# Designing an antibody Fv against a glutaredoxin family protein

Target, a glutaredoxin family protein from an Actinomycetes bacterium: MTSPISITFYGRAGCHLCDETRARLESLVGNPFEFDIVEVDIESNDDLHKRYLERIPILEHGGVVLSELGATKDQLVKLMAGVASIARDDNGD

Starting Fv, numbered sequentially along its heavy (H:) and light (L:) chains: VH: QVQLQQWGAGLLKPSETLSLTCAVYGGSFSLYISSWIRQPPGKGLEWIGEIKQGGITNYNPSLKSRVTISVDTSKNQFSLKLSSVTAADTAVYYCARRGVNSGLYPFDNWGQGTLVTVSS VL: DVVMTQSPLSLPVTPGEPASISCRSSQSVLSSSSPNWLDWYLQKPGQSPQLLIYLASYRDSGVPDRFSGSGSGTDFTLKISRVEAEDVGVYYCMQSLYKPYTFGQGTKVEIK

Folding the sequences together gives this model.
């Protein structure tokens, strides 16, 4: 079985926009997308805090920022479809 | 809105190399794939190949020995070269980009098409 | 290559009536990660193809809600709930799971 696609979610506790966006993203896991959400608390690292505090929630895949300051469910569907389409393993025919 | 504009020579002789360029305007895509598709006159669509961010290419095996797709990221452009053309390569050639973004832009956008005719 | 077979190939319609187009793939286009990698395009006369539906059932931005897609695995349907004159053209399904990506033969929708 191949591993699910990994999405990094940068946020912090007490961030209402992070909570909303996380809930929307989680609603798509397994329905229809297979991906893992890797959560990163920006308060765990001073450098992350300085760089990201005014940009969270941030969604990232493979070093590429996909979204900042949240996303609607429709935007997340298109983001996840794009990640799934592009990040798929190319070892098929 | 996102717009793809394509250009290149439309009339070739057998054995020449087809060369087309596509520029992407409008919209900002954080993640995307760039593709070429062709359609012989009055016929259906054939996928030629794609280039991903990072330069990875996938080509239709039926054309692979003759196809090169490349990118100029600084100009937001990508191109198609098809070597050793014959009359069978006469078609309308389309560029397309599928990408996601934080806005509500269309997921998939196509160029206007370029008729390439290979004469005798 | 995955063969995509559309039915019907010609579909004359009266404006205001529904239309339904079938697409069948020679292999399942349902990935192990669960989405169906099946897209629907419309090519209006003299124009480039435009995406209508991606992943079997999701409408692209700006596509009217009279268009809907359904199906899974090998059998897919595009429905137009009420055909308008601007809907004429050739409809293609395409699978984008296995390379090379392949299109159906097209279904020509025209006003009768």
């Amino acid at each position: 079985m191949t591993s699910p696609i990994s999405i990094t979610f940068y946020g912090r506790a007490g961030c209402h926009l992070c909570d909303e966006t996380r809930a929307r993203l989680e609603s798509l896991v397994g329905n229809p997308f297979e991906f893992d959400i890797v959560e990163v608390d920006i308060e765990s690292n001073d450098d992350l805090h300085k760089r990201y505090l005014e940009r969270i929630p941030i969604l990232e895949h493979g070093g590429v920022v996909l979204s900042e300051l949240g996303a609607t469910k429709d935007q997340l569907v298109k983001l996840m479809a794009g990640v799934a389409s592009i990040a798929r393993d190319d070892n098929g025919d | 809105q996102v717009q793809l504009q394509q250009w290149g020579a439309g009339l070739l002789k057998p054995s020449e190399t087809l060369s087309l360029t596509c520029a992407v305007y409008g919209g900002s895509f954080s993640l995307y794939i760039s593709s070429w598709i062709r359609q012989p006159p009055g016929k259906g669509l054939e996928w030629i190949g794609e280039i991903k961010q990072g330069g990875i290419t996938n080509y239709n095996p039926s054309l692979k020995s003759r196809v090169t797709i490349s990118v100029d990221t600084s100009k937001n452009q990508f191109s198609l070269k098809l070597s050793s053309v014959t009359a069978a390569d006469t078609a309308v050639y389309y560029c397309a980009r599928r990408g996601v973004n934080s806005g509500l832009y269309p997921f998939d956008n196509w160029g206007q098409g370029t008729l390439v005719t290979v004469s005798s | 290559d995955v063969v995509m077979t559309q039915s019907p190939l010609s579909l004359p319609v009266t404006p205001g009536e529904p239309a339904s187009i079938s697409c069948r793939s020679s292999q399942s286009v349902l990935s192990s990660s669960s989405p169906n990698w099946l897209d629907w395009y419309l090519q209006k006369p003299g124009q480039s193809p435009q995406l209508l539906i991606y992943l079997a059932s999701y409408r692209d931005s700006g596509v009217p809600d009279r268009f809907s897609g359904s199906g899974s695995g090998t059998d897919f349907t595009l429905k137009i709930s009420r055909v308008e004159a601007e809907d004429v053209g050739v409809y293609y399904c395409m699978q984008s799971l296995y390379k090379p990506y392949t299109f159906g033969q097209g279904t020509k929708v025209e006003i009768k």

All structures and binding effects described here were predicted by computation, and none was measured.

## 1. H:Ser30 and L:Tyr54

The first variant had isoleucine in place of H:Ser30, which grazed target residues Val64 to Leu66, and histidine in place of L:Tyr54, which lay against Lys78 and Ala81 (unprefixed residues are the target's). The modelled interaction got weaker than in the starting design, which remained the baseline. The isoleucine packed against Val64 and Leu66, but the histidine held no steady contact, perhaps being too small and polar to cover the helix.

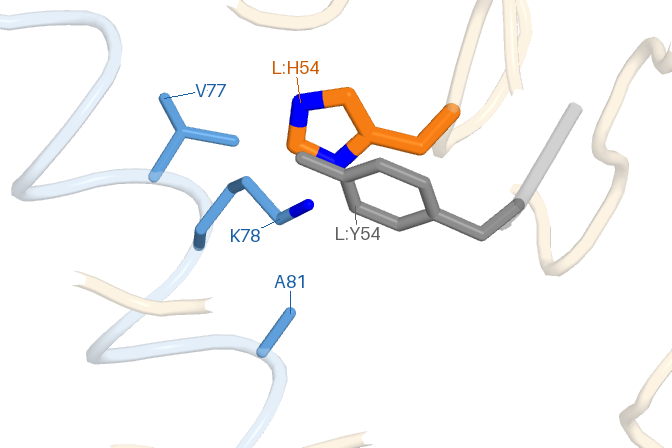
Histidine (orange) in place of L:Tyr54 (gray), with target residues Val77, Lys78 and Ala81 (blue). These views use one predicted model apiece and draw its polar contacts as dashes; the text counts only contacts that most of the models share.

## 2. H:Leu31 and L:Tyr101

Phenylalanine went in place of H:Leu31, which touched Leu66 and Ile86, and proline in place of L:Tyr101, which brushed Arg88. The modelled interface deteriorated. The phenylalanine added contacts with His61 and Val64, while the proline lost touch with the target. Proline may have distorted its loop enough to outweigh the extra packing.

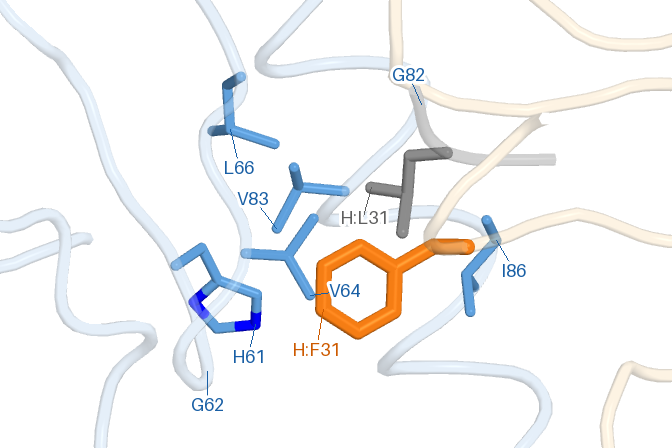
Phenylalanine in place of H:Leu31, with His61, Val64, Leu66 and Ile86.

## 3. H:Lys52 and L:Leu55

This variant carried arginine in place of H:Lys52 and proline in place of L:Leu55. The lysine had hydrogen-bonded to the Ile86 backbone and paired with Asp90, and the leucine had rested on Phe33 and Ala81. The modelled interaction got much weaker, and no reliable binding geometry emerged. Arginine's bulkier tip or proline's constrained backbone could have been responsible.

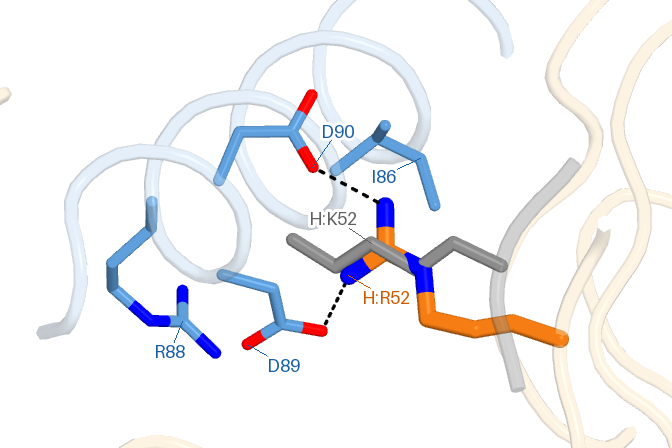
Arginine in place of H:Lys52, with Ile86, Arg88, Asp89 and Asp90.

## 4. H:Gly103 and L:Tyr54

Next came phenylalanine in place of H:Gly103, which skimmed Gln75, and arginine in place of L:Tyr54, the ring against Lys78 and Ala81. The modelled interface deteriorated sharply, leaving the Fv's placement uncertain. Possibly the loop needed glycine's flexibility, or the arginine was repelled by Lys78.

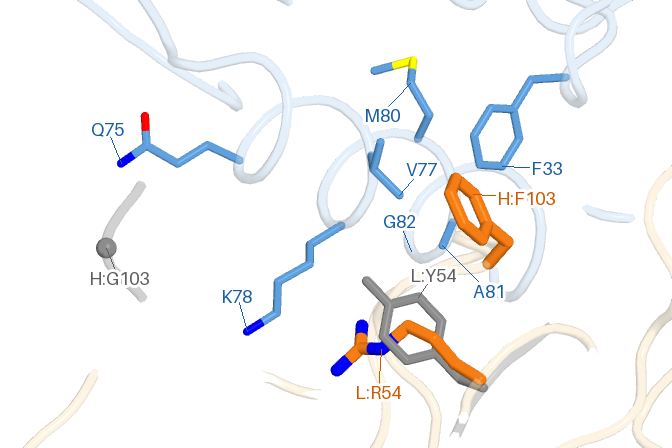
Phenylalanine in place of H:Gly103 and arginine in place of L:Tyr54, overlaid on the baseline pose near Gln75, Lys78 and Ala81.

## 5. H:Val100 and L:Ser34

The edits were tryptophan in place of H:Val100, which contacted Leu79 and Gly82, and histidine in place of L:Ser34, which hydrogen-bonded to the Pro32 backbone. The result was a weaker modelled interaction. The tryptophan reached Val64, Leu66 and Leu79, but the histidine only grazed Pro32, and L:Ser61 lost its hydrogen bond to Lys78. Added bulk may have come at the expense of well-aligned polar contacts.

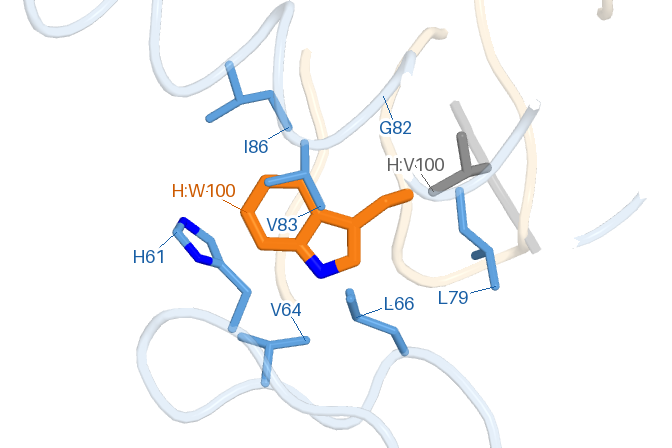
Tryptophan in place of H:Val100, with Val64, Leu66, Leu79 and Gly82.

## 6. H:Pro106 and L:Ser32

Aspartate in place of H:Pro106 was paired with arginine in place of L:Ser32. The proline had lightly touched Lys78, and the serine Thr2 and Glu34. The modelled interface improved, and both edits entered the baseline. Neither new side chain made a steady contact, although L:Pro35 settled against Pro32. The contacts left the gain largely unexplained.

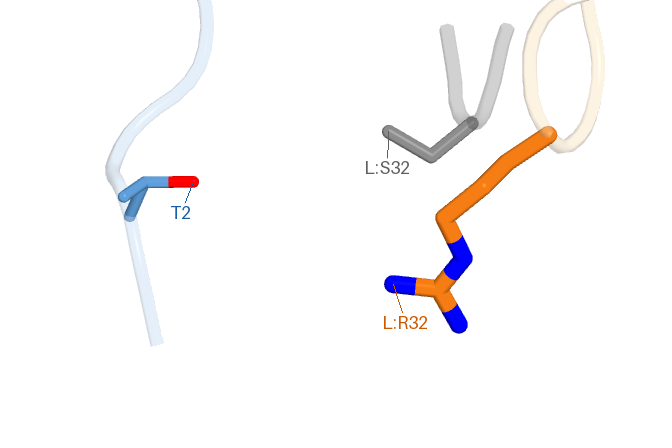
Arginine in place of L:Ser32, with Thr2.

## 7. H:Arg98 and L:Trp37

Tryptophan went in place of H:Arg98, which just reached Ser85, and tyrosine in place of L:Trp37, which covered Ala84, Ser85 and Arg88. The modelled interaction got weaker. The new tryptophan lay against Gly82. The tyrosine touched and hydrogen-bonded to Arg88 but left Ala84 and Ser85 uncovered, suggesting that a hydrogen bond was a poor exchange for the broad indole face.

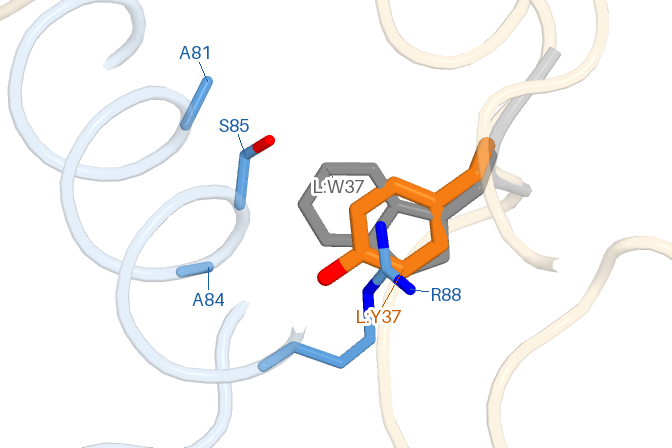
Tyrosine in place of L:Trp37, with Ala81, Ala84, Ser85 and Arg88.

## 8. H:Tyr105 and L:Lys99

This variant had arginine in place of H:Tyr105, which contacted Leu79, and aspartate in place of L:Lys99, which lay loosely beside Asp89 and Asp90. The modelled interface deteriorated greatly, with no dependable pose. Charge repulsion was a plausible cause, since the edits put a positive group near Lys78 and a negative one near the aspartates.

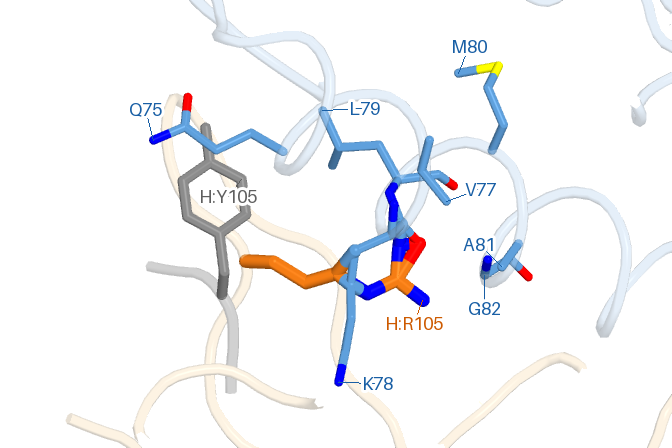
Arginine in place of H:Tyr105, with Gln75, Lys78 and Leu79.

## 9. L:Leu55 and L:Leu97

Methionine went in place of L:Leu55, the partner of Phe33 and Ala81, and glutamine in place of L:Leu97, now only brushing Arg88. The modelled interaction was essentially unchanged, so the baseline stood. Both new residues reproduced the old contacts, methionine presumably because it resembles leucine in size and hydrophobicity.

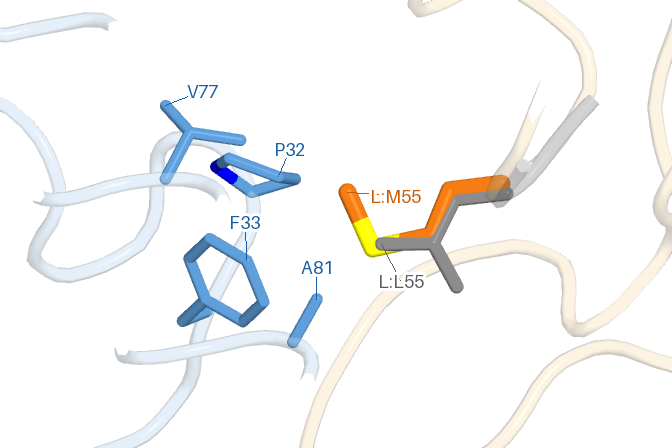
Methionine in place of L:Leu55, with Phe33 and Ala81.

## 10. L:Ser33 and L:Pro35

The edits were histidine in place of L:Ser33, which touched Glu34, and leucine in place of L:Pro35, which touched Pro32. The modelled interface held about level, and neither was kept. The histidine made only glancing contacts, the leucine reached Pro32 and Phe33, and L:Arg32 formed a salt bridge with Asp93. These peripheral contacts may have been too exposed to add much.

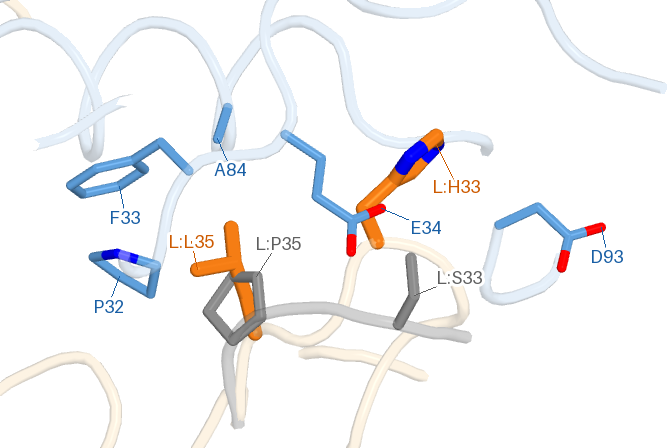
Histidine in place of L:Ser33 and leucine in place of L:Pro35, with the baseline Fv overlaid on the new pose near Pro32, Phe33, Glu34 and Asp93.

## 11. H:Ser102 and L:Leu55

Aspartate in place of H:Ser102, which grazed Leu66, accompanied glutamate in place of L:Leu55, which rested on Phe33 and Ala81. The modelled interaction got far weaker. The aspartate found no steady partner, and the glutamate kept Ala81 but lost Phe33. Pressing a charge against this nonpolar patch was probably costly, consistent with the tolerance of methionine there.

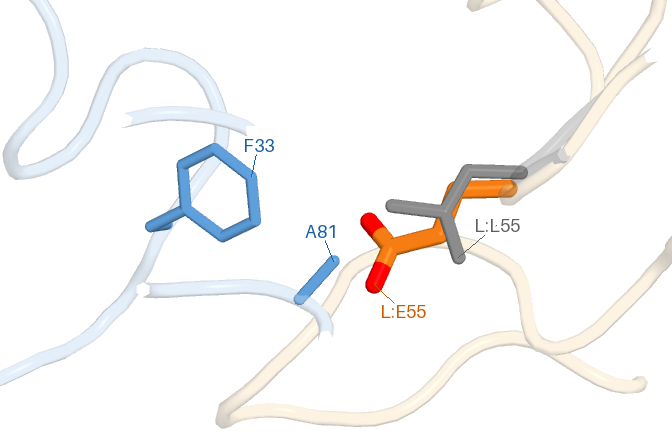
Glutamate in place of L:Leu55, with Phe33 and Ala81.

## 12. H:Gln53 and H:Tyr105

This variant carried serine in place of H:Gln53, which had no steady contact, and aspartate in place of H:Tyr105, which touched Leu79. The modelled interaction got stronger, and the pair joined the baseline. The serine brushed Ile86 and the aspartate made no lasting contact. Elsewhere, some packing was lost, but H:Lys52 gained a salt bridge with Asp89, L:Trp37 reached Ala81, and L:Leu97 closed on Arg88. The benefit therefore seemed indirect.

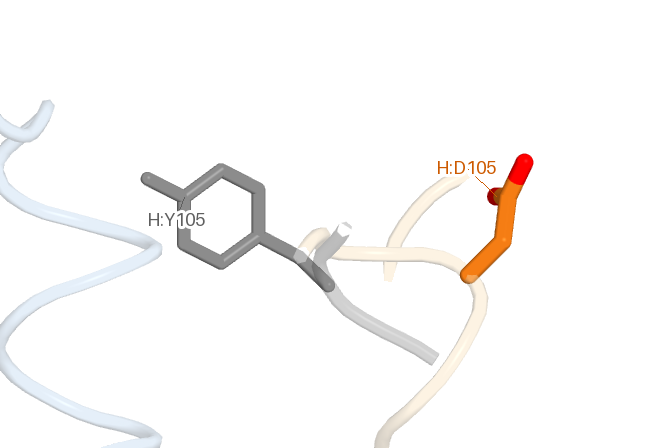
Aspartate in place of H:Tyr105, with the previous baseline overlaid on the new pose and no target residue close enough to draw.

## 13. H:Tyr32 and H:Arg98

Phenylalanine went in place of H:Tyr32, which skimmed Ile86, and tryptophan in place of H:Arg98, which by now had no steady partner. The modelled interface stayed much the same, as did the baseline. The phenylalanine still skimmed Ile86, while the tryptophan packed against Gly82 and Ile86. The pose shifted and the salt bridge from H:Lys52 to Asp89 broke, perhaps cancelling the gain in packing.

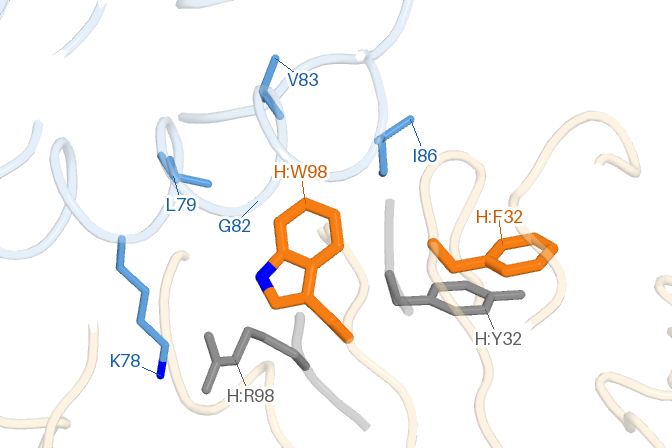
Tryptophan in place of H:Arg98 and phenylalanine in place of H:Tyr32, with Leu79, Gly82 and Ile86.

## 14. H:Tyr32, H:Arg98, L:Ser31 and L:Tyr58

Phenylalanine in place of H:Tyr32 and tryptophan in place of H:Arg98 were tried again. With them came aspartate in place of L:Ser31, which had no steady contact, and arginine in place of L:Tyr58, which lay against Val77. The modelled interface improved, and all four edits were carried forward.

In a shifted pose, the tryptophan spanned Leu79, Gly82 and Ile86, and H:Leu104 met Ser67 and Ala71. The new aspartate grazed Arg88, while the arginine kept Val77 and added a salt bridge to Asp74. Because the heavy-chain pair alone had been neutral, the light-chain pair apparently made the difference, perhaps through arginine's combination of a nonpolar stem and a charged tip.

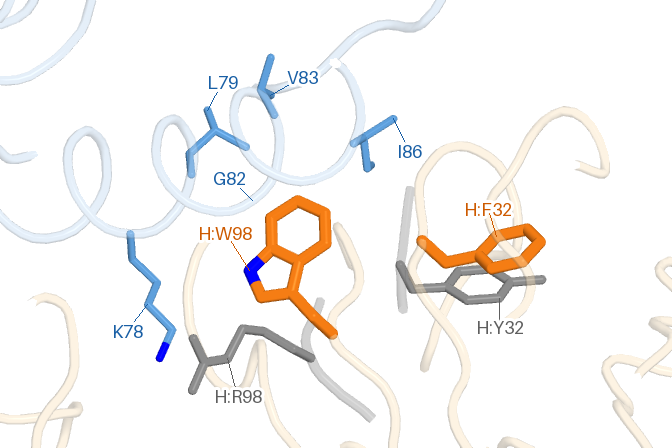
Tryptophan in place of H:Arg98 and phenylalanine in place of H:Tyr32, with Lys78, Leu79, Gly82 and Ile86.

## 15. L:Pro35 and L:Trp37

Alanine went in place of L:Pro35, which touched Pro32, and tyrosine in place of L:Trp37, which now covered Ala81, Ala84, Ser85 and Arg88. The modelled interaction got much weaker. The alanine kept Pro32, but the tyrosine held only Arg88, and L:Ser34 lost its hydrogen bond to the Pro32 backbone. Reduced coverage of the helix was the likeliest cause, though the loop may also have loosened without proline.

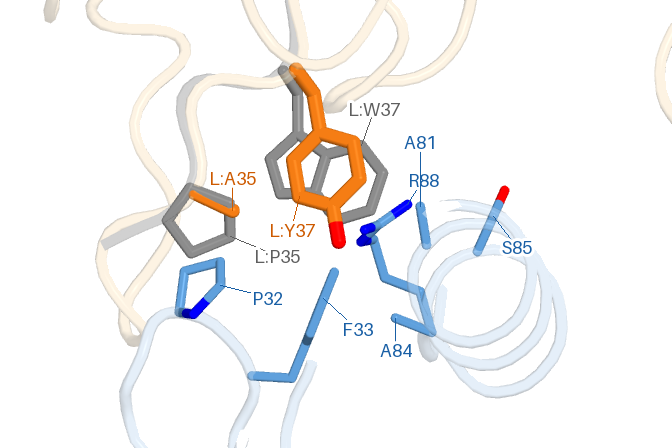
Tyrosine in place of L:Trp37 and alanine in place of L:Pro35, with Pro32, Ala81, Ala84, Ser85 and Arg88.

## 16. L:Trp37 and L:Arg58

The edits were phenylalanine in place of L:Trp37, which spanned Ala81 to Arg88, and tyrosine back in place of L:Arg58, which engaged Asp74 and Val77. The modelled interface deteriorated. The phenylalanine retained only Ala84 and Arg88, the tyrosine only Val77, and H:Trp98 slipped off Leu79 and Ile86. Both the smaller ring and the missing salt bridge may have contributed.

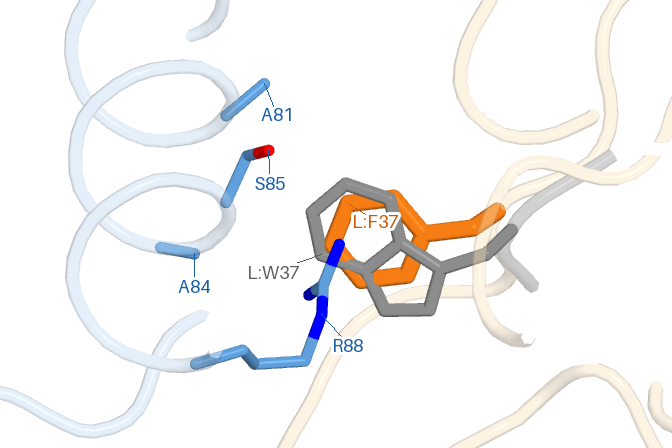
Phenylalanine in place of L:Trp37, with Ala81, Ala84, Ser85 and Arg88.

## 17. H:Gly54 and L:Trp37

Arginine in place of H:Gly54, which had no steady contact, was combined with tyrosine in place of L:Trp37, the ring along the helix. A far weaker modelled interaction followed. The arginine found no partner, the tyrosine again held only Arg88, and H:Leu104 lost Ser67, Ala71 and its hydrogen bond to Gln75. The recurring pattern implicated the loss of tryptophan, although that edit was never tested alone.

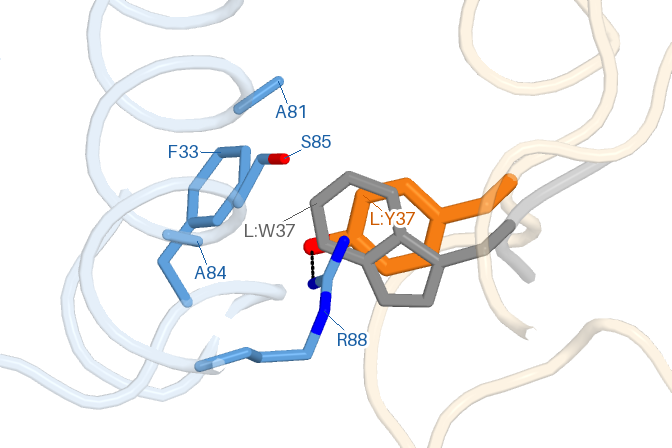
Tyrosine in place of L:Trp37, with Ala81, Ala84, Ser85 and Arg88.

## The final design and the target's preferences

Variant 14, which included the edits of variants 6 and 12, was the best overall. Its modelled interaction was far stronger than that of the starting Fv, and its interface was predicted with confidence.

Final sequence: VH: QVQLQQWGAGLLKPSETLSLTCAVYGGSFSLFISSWIRQPPGKGLEWIGEIKSGGITNYNPSLKSRVTISVDTSKNQFSLKLSSVTAADTAVYYCARWGVNSGLDDFDNWGQGTLVTVSS VL: DVVMTQSPLSLPVTPGEPASISCRSSQSVLDRSSPNWLDWYLQKPGQSPQLLIYLASRRDSGVPDRFSGSGSGTDFTLKISRVEAEDVGVYYCMQSLYKPYTFGQGTKVEIK

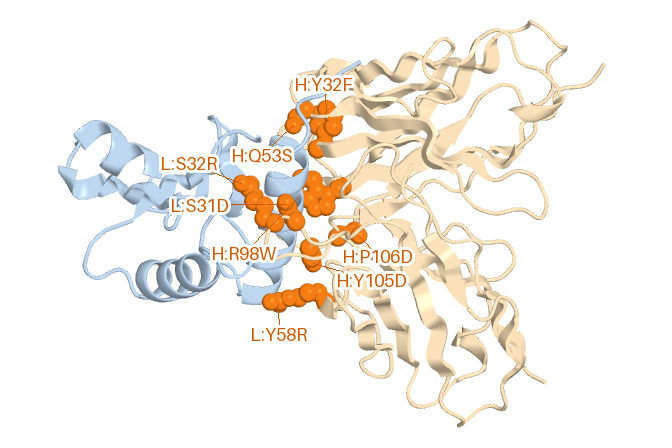
The final complex, with the target in pale blue, the Fv in pale orange and side chains that differ from the start as orange spheres.

The predictions favored broad hydrophobic coverage of the target helix running from Asp74 to Arg88. L:Trp37 lay across its small residues Ala81, Ala84 and Ser85, and every variant with a smaller ring there fared worse. Leucine or methionine at L:55 suited Phe33 and Ala81, and L:Tyr54 covered Val77 and Lys78. H:Trp98 and H:Phe107 met Leu79, while H:Leu31 and H:Ile33 met Ile86, although H:Trp98 was part of an improvement only alongside the light-chain edits of variant 14.

Around this core, the predictions favored complementary charges: L:Arg58 for Asp74, H:Asp108 and L:Asp60 for Lys78, and H:Lys52 and L:Lys99 for Asp89. The small hydroxyl side chain of L:Ser34 suited the Pro32 backbone.

With the caveat that edits were always tested in combination, the predictions argued against shrinking L:Trp37, putting charge or proline at L:55, placing like charges near Lys78 or Asp89, and adding bulk at the expense of existing hydrogen bonds.